# Designing a minibinder against a Swt1-like HEPN domain-containing protein

The target is the Swt1-like HEPN domain-containing protein of Brachyspira aalborgi.

Target sequence: MSNKKQEKINIPKEYIDTLKKAKELYSNIFSFEIGLRLAIDKHLTEWIGKEWWNIRLSKDMPDIFKYAEEHKKQSSIINENEIDKSIHNIHFITIGHLSEIVKKYKETFIPEVFPNLHFFLGHIEYIIKIRNCCCHMHPNIDKEYIKTLKAETLILSKIINSKII

Starting binder sequence: MDEELKKELAKRLKEVLLSGKQNKEEVEEILAKAFATDRLKEFAQLYRKAAEVAGASQEAVSKFIDLFLSLIAEYRRRNS

Here is the predicted structure of the unmutated complex.
């Protein structure tokens, strides 16, 4: 199998260390956010029904419902050949919206999945804060942010894998 | 939840859904049995299956979900 070599701008060594940190940060965030979306969909499908998005969320949280439809349209325009129309709309909302959905249907999540709402909201808000602080990928990404993000996402990922699978 | 209780709850849920009316007292009694078993997820699945069999409308299902979530919240408040 051949590997295709990309042409890259030659950058100083200190920025290569930043690039390694940025790759690790993105990998962690990507895995966690995809996993959280899939878990919420599976959980609410089991508790509310397969059409929980169209039947309940559309009525309970119309702004989130509309946001997803608009962003799905925007993605379709930009990437017309790669947008699978069967992709669940939950993939077109923000991580902040995901936390609001858990809060809205907390009776299904608490204590069945998370021990209490404060526990979930605290970890999720901290993850969002770290993600936002690191979004610019400046050359001095603090190693402690990466370490903390990994710890926080691991806490929630272990619970999700244990309780929702 | 034992199989005999599951059959009883499914039958009662089907009857409530087929009547076309959401009787709060009947739903409360059914839900109290689900709380006693600590099997709320299983109960949620049972009511969805009962709604399918009964051919319940989306409106009826949505109203039942409202009542279900409300009663869970009330039950936990009383027993916290």
């Amino acid at each position: 199998m051949s590997n295709k070599k990309q042409e890259k701008i030659n950058i100083p060594k200190e920025y290569i260390d930043t690039l390694k940190k940025a790759k690790e940060l993105y990998s962690n965030i990507f895995s966690f956010e995809i996993g959280l979306r899939l878990a919420i969909d599976k959980h609410l499908t089991e508790w509310i029904g397969k059409e929980w998005w169209n039947i309940r969320l559309s009525k309970d949280m119309p702004d989130i419902f509309k946001y997803a439809e608009e962003h799905k349209k925007q993605s379709s325009i930009i990437n017309e050949n790669e947008i699978d129309k069967s992709i669940h709309n939950i993939h077109f909302i923000t991580i902040g919206h995901l936390s609001e959905i858990v809060k809205k249907y907390k009776e299904t999540f608490i204590p069945e999945v998370f021990p209490n709402l404060h526990f979930f909201l605290g970890h999720i808000e901290y993850i969002i804060k770290i993600r936002n602080c690191c979004c610019h990928m400046h050359p001095n990404i603090d190693k402690e942010y990466i370490k903390t993000l990994k710890a926080e996402t691991l806490i929630l990922s272990k619970i999700i894998n244990s309780k929702i699978i | 939840m034992d199989e005999e209780l599951k059959k009883e709850l499914a039958k009662r849920l089907k009857e409530v859904l087929l009547s076309g009316k959401q009787n709060k007292e009947e739903v409360e009694e059914i839900l109290a049995k689900a709380f006693a078993t600590d099997r709320l997820k299983e109960f949620a699945q049972l009511y969805r299956k009962a709604a399918e069999v009964a051919g319940a409308s989306q409106e009826a299902v949505s109203k039942f979900i409202d009542l279900f979530l409300s009663l869970i919240a009330e039950y936990r408040r009383r027993n916290s």

All structures and effects on binding described here come from comparing computed models, and none has been measured.

## The binder's third helix and its neighbours

The first variant carries Ala44Tyr, which is predicted to hurt binding severely. Ala44, in the binder's third helix, rests against the target's Trp47. With tyrosine there, the model finds no reliable placement for the binder. A methyl group lets a helix lie close to a tryptophan ring, and the much larger tyrosine probably has no room. The starting sequence remains the working design.

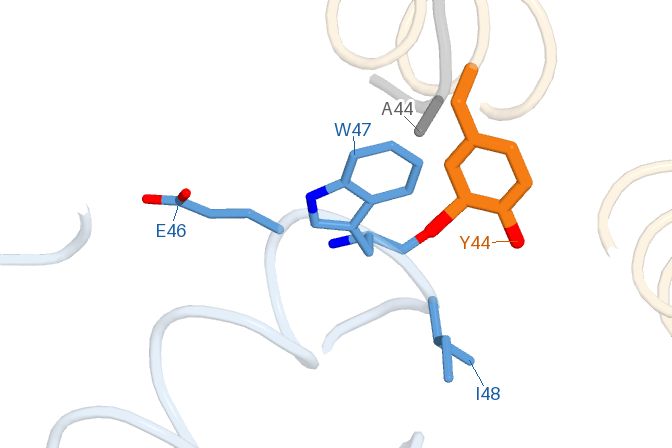
Ala44Tyr near the target's Glu46, Trp47 and Ile48, with the old side chain in gray, the new one in orange and target residues in blue. These views use one predicted model apiece and draw its polar contacts as dashes; some don't hold up in repeat predictions, and the text doesn't count them.

The binder is next altered by Lys41Glu + Arg48Lys + Gln58Asn + Arg76Phe, and its predicted grip loosens greatly. Originally, the binder's Lys41 forms a salt bridge with the target's Glu46, and Arg48 hydrogen-bonds to that glutamate's backbone. The binder's Gln58 lies against the target's Ile55, while Arg76 bonds to the target backbone at Glu107 and Ile110. The variant has no dependable pose and is dropped. Glutamate at 41 could repel its former partner, but the blame cannot be divided from this result alone.

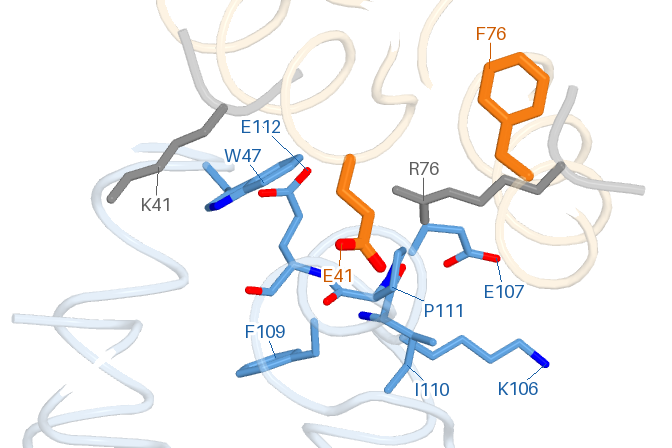
Arg76Phe and Lys41Glu, overlaid on the earlier pose, with target residues including Trp47, Glu107, Ile110 and Glu112.

If Gln45Asp is applied to the binder, predicted binding goes down. Gln45, also in the third helix, only grazes the target's Glu46, yet the variant cannot be placed with confidence. Aspartate may bring an unwelcome negative charge near that glutamate, and it is also a poorer helix former. Glutamine stays.

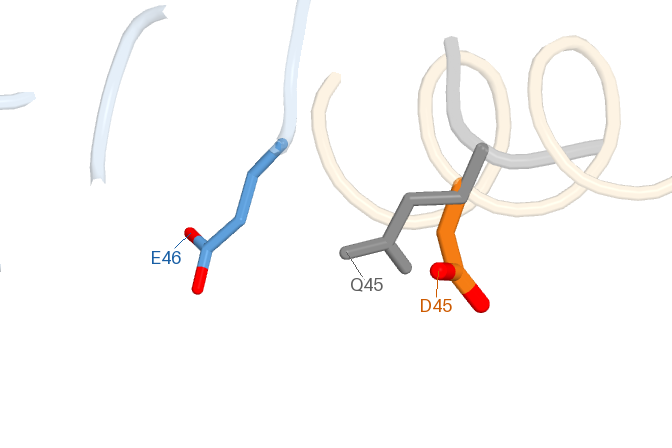
Gln45Asp beside the target's Glu46.

Tested alone, Arg76Phe hurts predicted binding badly. From the binder's fourth helix, Arg76 hydrogen-bonds to the backbone of the target's Glu107 and Ile110 and leans on Pro111, where a target helix gives way to a loop. A phenyl ring cannot donate such bonds, which likely explains why no convincing pose remains. This replacement is rejected, and it could by itself account for the loss in the combined variant.

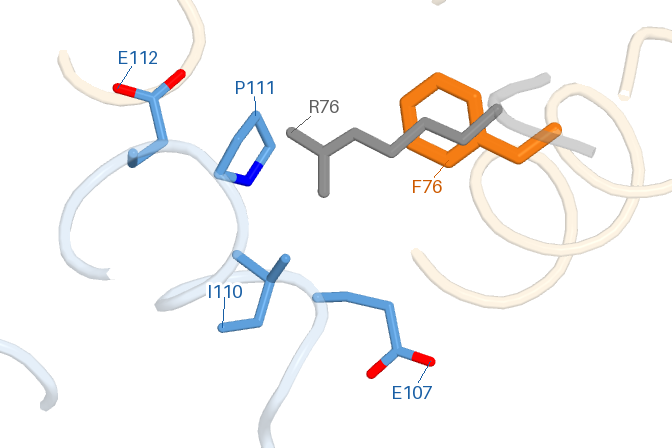
Arg76Phe, overlaid on the earlier pose, near the target's Glu107, Ile110, Pro111 and Glu112.

## Around binder position 48

Arg48Ser leaves the binder's modelled grip about as it was. In the third helix, the binder's Arg48 bonds to the backbone of the target's Glu46 and lies across the target's Ile48 and Gly49. Serine loses the bond and merely brushes the target's Thr45, Ile48 and Gly49. Arginine's contacts seem to bring little net benefit, perhaps because holding a long, flexible chain still has a cost. The working design is unchanged.

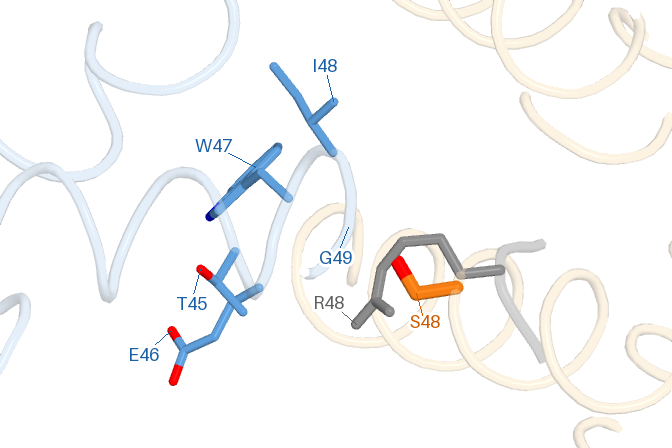
Arg48Ser beside the target's stretch from Thr45 to Gly49.

With Arg48Asn in the binder, binding is expected to go up. Asparagine keeps the hydrogen bond to the target's Glu46 backbone while giving up the packing on the target's Ile48 and Gly49. Together with the serine result, this suggests that the bond pays best when a compact side chain makes it. Asn48 enters the working design.

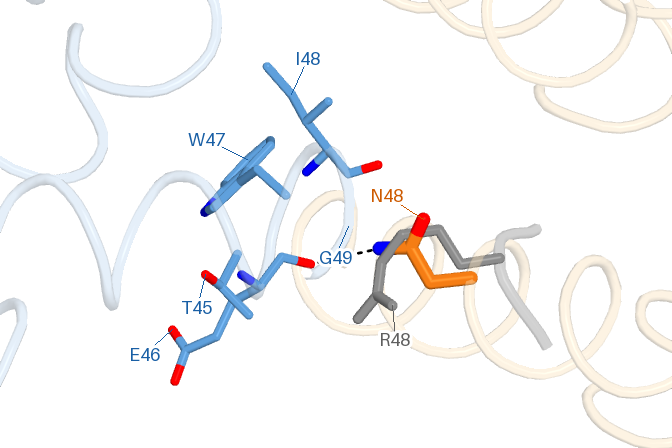
Arg48Asn with the target's Thr45, Glu46, Trp47, Ile48 and Gly49.

The combination Leu40Phe + Asn48Ser + Leu69Lys + Ala73His greatly hurts predicted binding. In the working design, Leu40 sits against the target's Trp47 and Asn48 makes its bond to the target backbone. The binder's Leu69 lightly touches the target's Tyr105, Glu107 and Thr108, and Ala73 just reaches Glu107. The variant has no trustworthy pose and is set aside. Serine at 48 presumably surrenders the recent gain, while crowding by the rings or a partly buried lysine could add to the loss, though these effects cannot be separated.

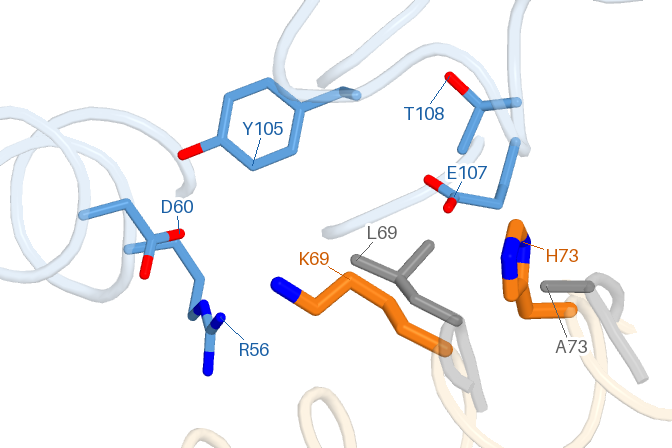
Leu69Lys and Ala73His, overlaid on the earlier pose, with the target's Arg56, Asp60, Tyr105, Glu107 and Thr108.

## Along the binder's fourth helix

When the binder is altered by Ile65Trp, its predicted grip stays much the same. Ile65 nestles against the target's Ile48 and Arg56. Tryptophan keeps those contacts and also reaches the target's Trp47 and Thr108, while the binder's Asn48 gains a bond to the Trp47 backbone. There is evidently room for a large ring, but touching more of the target does not guarantee a better design. Isoleucine is retained.

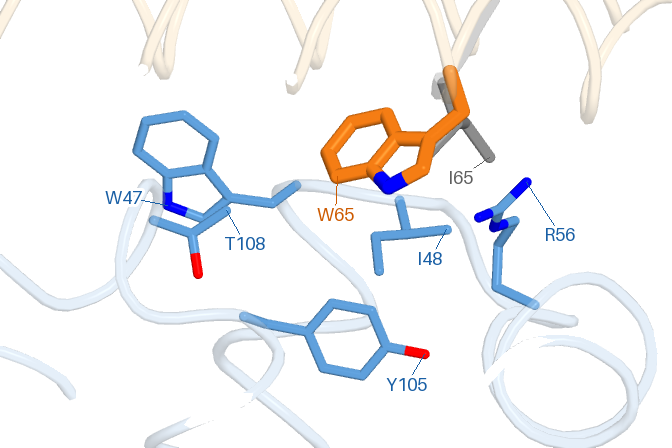
Ile65Trp among the target's Trp47, Ile48, Arg56, Tyr105 and Thr108.

If Arg76Asn is introduced, predicted binding falls steeply. In the working design, Arg76 adds a salt bridge with the target's Glu112 to its backbone bonds and its contact with Pro111. Asparagine can donate hydrogen bonds, but it is short and uncharged, and the model no longer settles on a pose. Since phenylalanine also fares badly, the site appears to need reach together with a polar, probably positive, tip. Arginine stays.

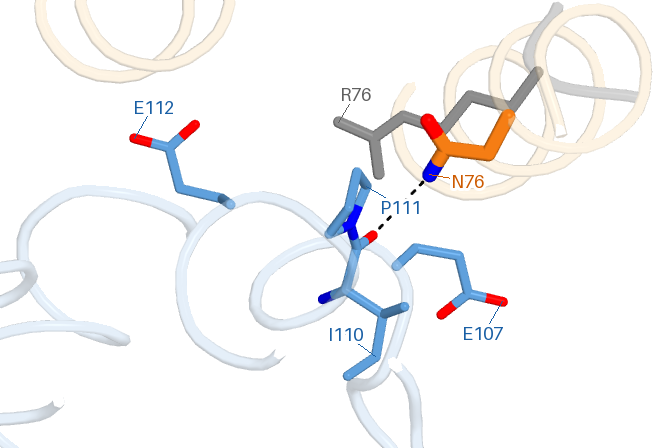
Arg76Asn near the target's Glu107, Ile110, Pro111 and Glu112.

The replacement Asp66Trp does great harm to predicted binding. The binder's Asp66 forms salt bridges with the target's Arg56 and Lys59, and the tryptophan variant cannot be reliably positioned. Losing the negative charge that matches this basic patch is a likely cause, and added bulk may contribute. The variant is discarded.

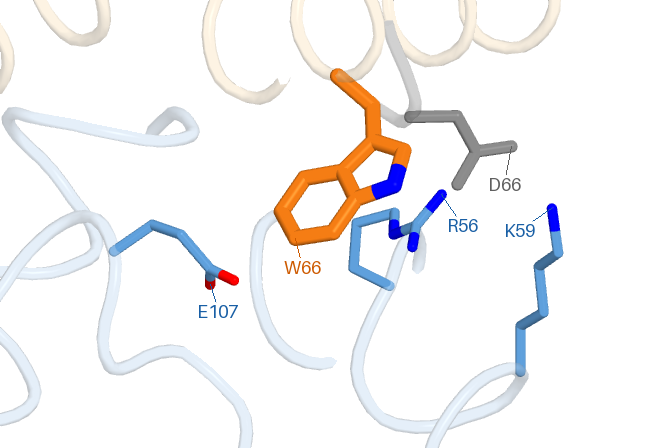
Asp66Trp, overlaid on the earlier pose, with the target's Arg56, Lys59 and Glu107.

Altering the binder by Ser62Val loosens its modelled grip. Ser62 hydrogen-bonds to the target's Arg56 through both its side chain and a backbone interaction. Valine preserves the backbone bond and presses against the target's Lys59, but it has no hydroxyl. Nonpolar contact seems a poor exchange for a hydrogen bond on this charged surface, so serine is kept.

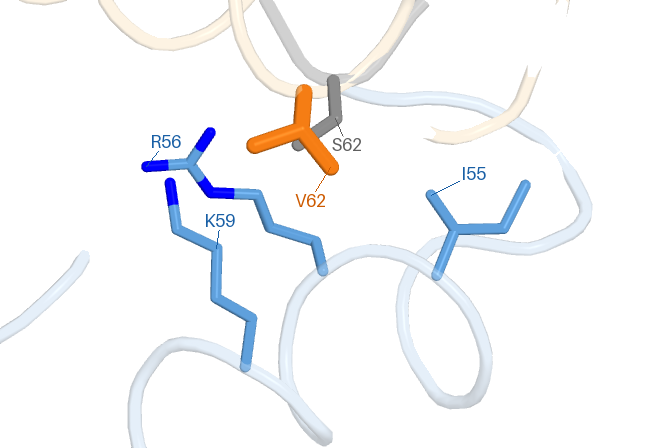
Ser62Val beside the target's Ile55, Arg56 and Lys59.

If Val61Ile + Ile65Leu + Leu67Ile + Ile72Val is applied, predicted binding goes up. Each binder position keeps its partners on the target: 61 meets Ile55, 65 meets Ile48 and Arg56, and 72 meets Glu107. Position 67 has no lasting target contact before or after. These swaps preserve hydrophobic character while adjusting size and branching, so they may refine the fit, though none can be credited individually. All four join the working design.

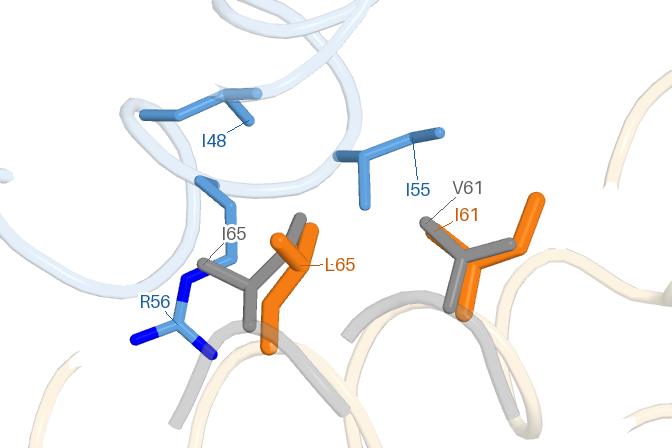
Ile65Leu and Val61Ile with the target's Ile48, Ile55 and Arg56.

The variant Lys41Asn + Tyr47Ile + Asp66Asn + Arg76Pro is predicted to hurt binding severely. It removes the charges that pair the binder's Lys41 with the target's Glu46, and Asp66 with the target's Arg56 and Lys59. It also replaces the binder's Tyr47, which skims the target's Ile48, and exchanges Arg76, with its bonds to the target backbone, for a residue that tends to break helices. No credible pose emerges. With several plausible causes and none isolated, the whole set is dropped.

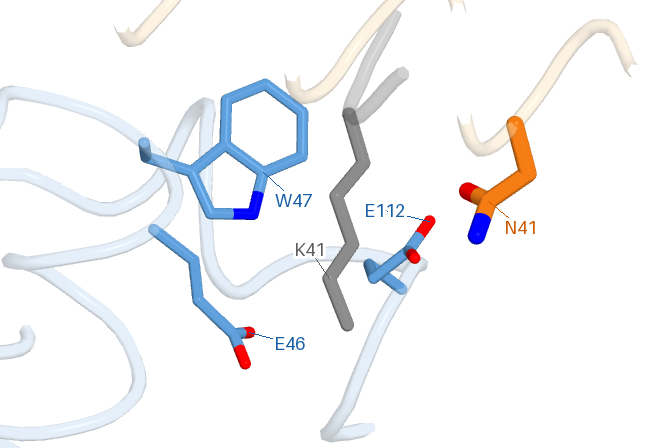
Lys41Asn, overlaid on the earlier pose, with the target's Glu46, Trp47 and Glu112.

## The interface core and the helices behind it

The binder is altered by Lys33Glu, and its predicted grip tightens. Position 33 lies in the second helix, where neither lysine nor glutamate makes steady contact with the target. The contacts therefore do not explain the gain, although reversing a charge could affect the binder's own stability or its long-range electrostatics. Glu33 is carried forward.

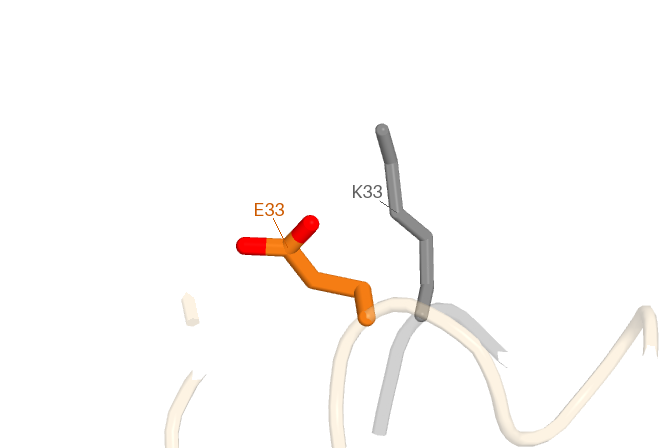
Lys33Glu, with no target residue close enough to be drawn.

With Ile30Met applied, binding is expected to rise. This position is also in the binder's second helix and has no persistent target contact with either side chain. Methionine might alter how the binder's helices pack together, but that is conjecture. Met30 joins the working design.

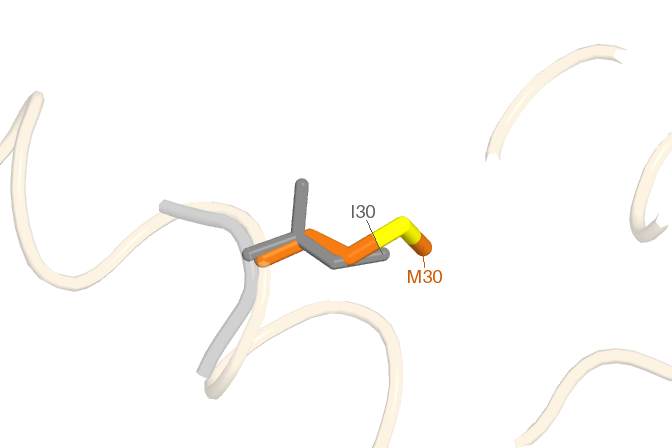
Ile30Met, with no target residue within drawing range.

Back in the fourth helix, Leu65Met hurts predicted binding. Methionine touches the target's Ile48 and Arg56 just as leucine does, but the binder's Arg76 no longer rests against the target's Glu107. That distant change hints at a small shift in how the helix sits. Because tryptophan was tolerated at 65, size alone is an unlikely explanation, and shape or flexibility may matter more. Leucine remains.

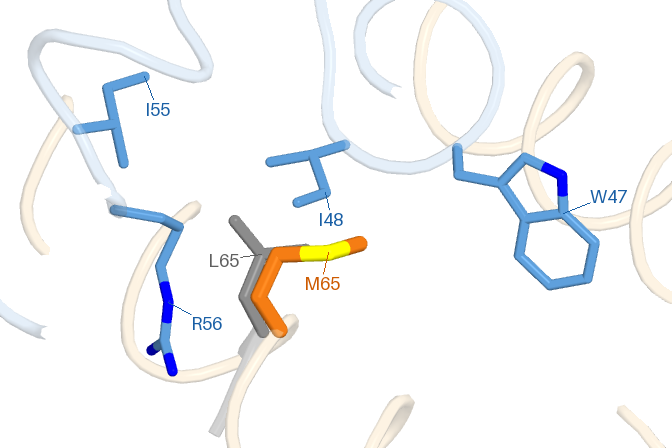
Leu65Met among the target's Trp47, Ile48, Ile55 and Arg56.

Changing the binder by Leu18Lys keeps its modelled grip about level. Neither residue at this first-helix position stays in contact with the target. Elsewhere, the binder's Tyr47 gains a hydrogen bond to the backbone of the target's Ile48, without a clear benefit. The replacement is not adopted.

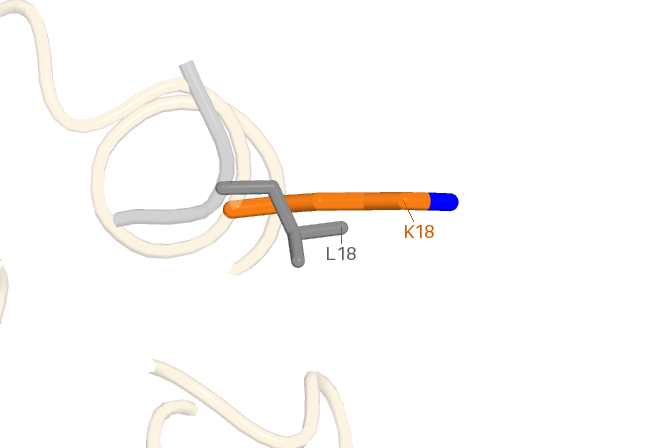
Leu18Lys, with no target residue near enough to show.

## What the target wants from a binder

The best design carries Ile30Met + Lys33Glu + Arg48Asn + Val61Ile + Ile65Leu + Leu67Ile + Ile72Val. It is predicted to bind far better than the starting design, and its interface is modelled with confidence.

Best binder sequence: MDEELKKELAKRLKEVLLSGKQNKEEVEEMLAEAFATDRLKEFAQLYNKAAEVAGASQEAISKFLDIFLSLVAEYRRRNS

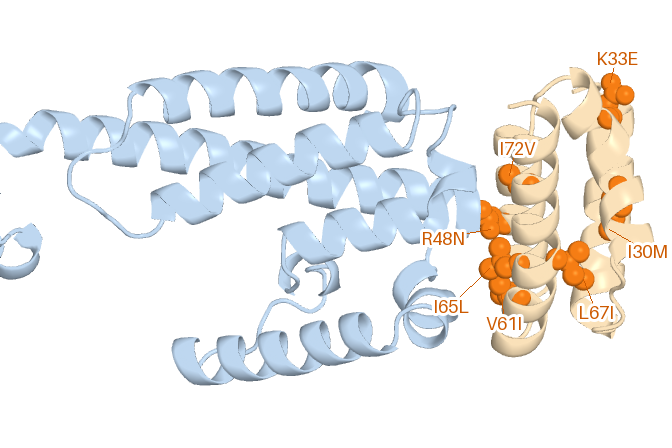
The whole final complex, with the target in pale blue, the binder in pale orange and side chains that differ from the start as orange spheres.

The predictions favor a binder whose third and fourth helices combine snug nonpolar packing with well-placed polar groups. The target's Trp47 is covered by the binder's Leu40, Lys41, Ala44 and Phe68, and position 44 appears to need a small side chain. The binder's Gln58 and Ile61 meet the target's Ile55, Leu65 meets Ile48 and Arg56, and Val72 and Ala73 meet Glu107. Aliphatic residues suit 61, 65 and 72, with leucine preferred to methionine at 65.

Among the polar positions, the models favor a long, positive arginine at binder position 76 for the target's Glu107 and Ile110 backbone and its Glu112 side chain. They favor a hydroxyl at 62 and a negative charge at 66, both facing the target's Arg56 and Lys59. A compact asparagine at 48 bonds to the backbone of the target's Glu46, while the binder's Lys41 pairs with its charge, although that lysine was never changed alone. Behind the interface, the binder's Met30 and Glu33 improve the prediction for reasons the contacts do not reveal.

The predictions argue against a bulky ring at binder position 44, aspartate at 45, and any trade of the polar groups at 62, 66 or 76 for hydrophobic ones. They also discourage shortening Arg76 to asparagine, and give no reason to add bulk at 65 merely to touch more of the target.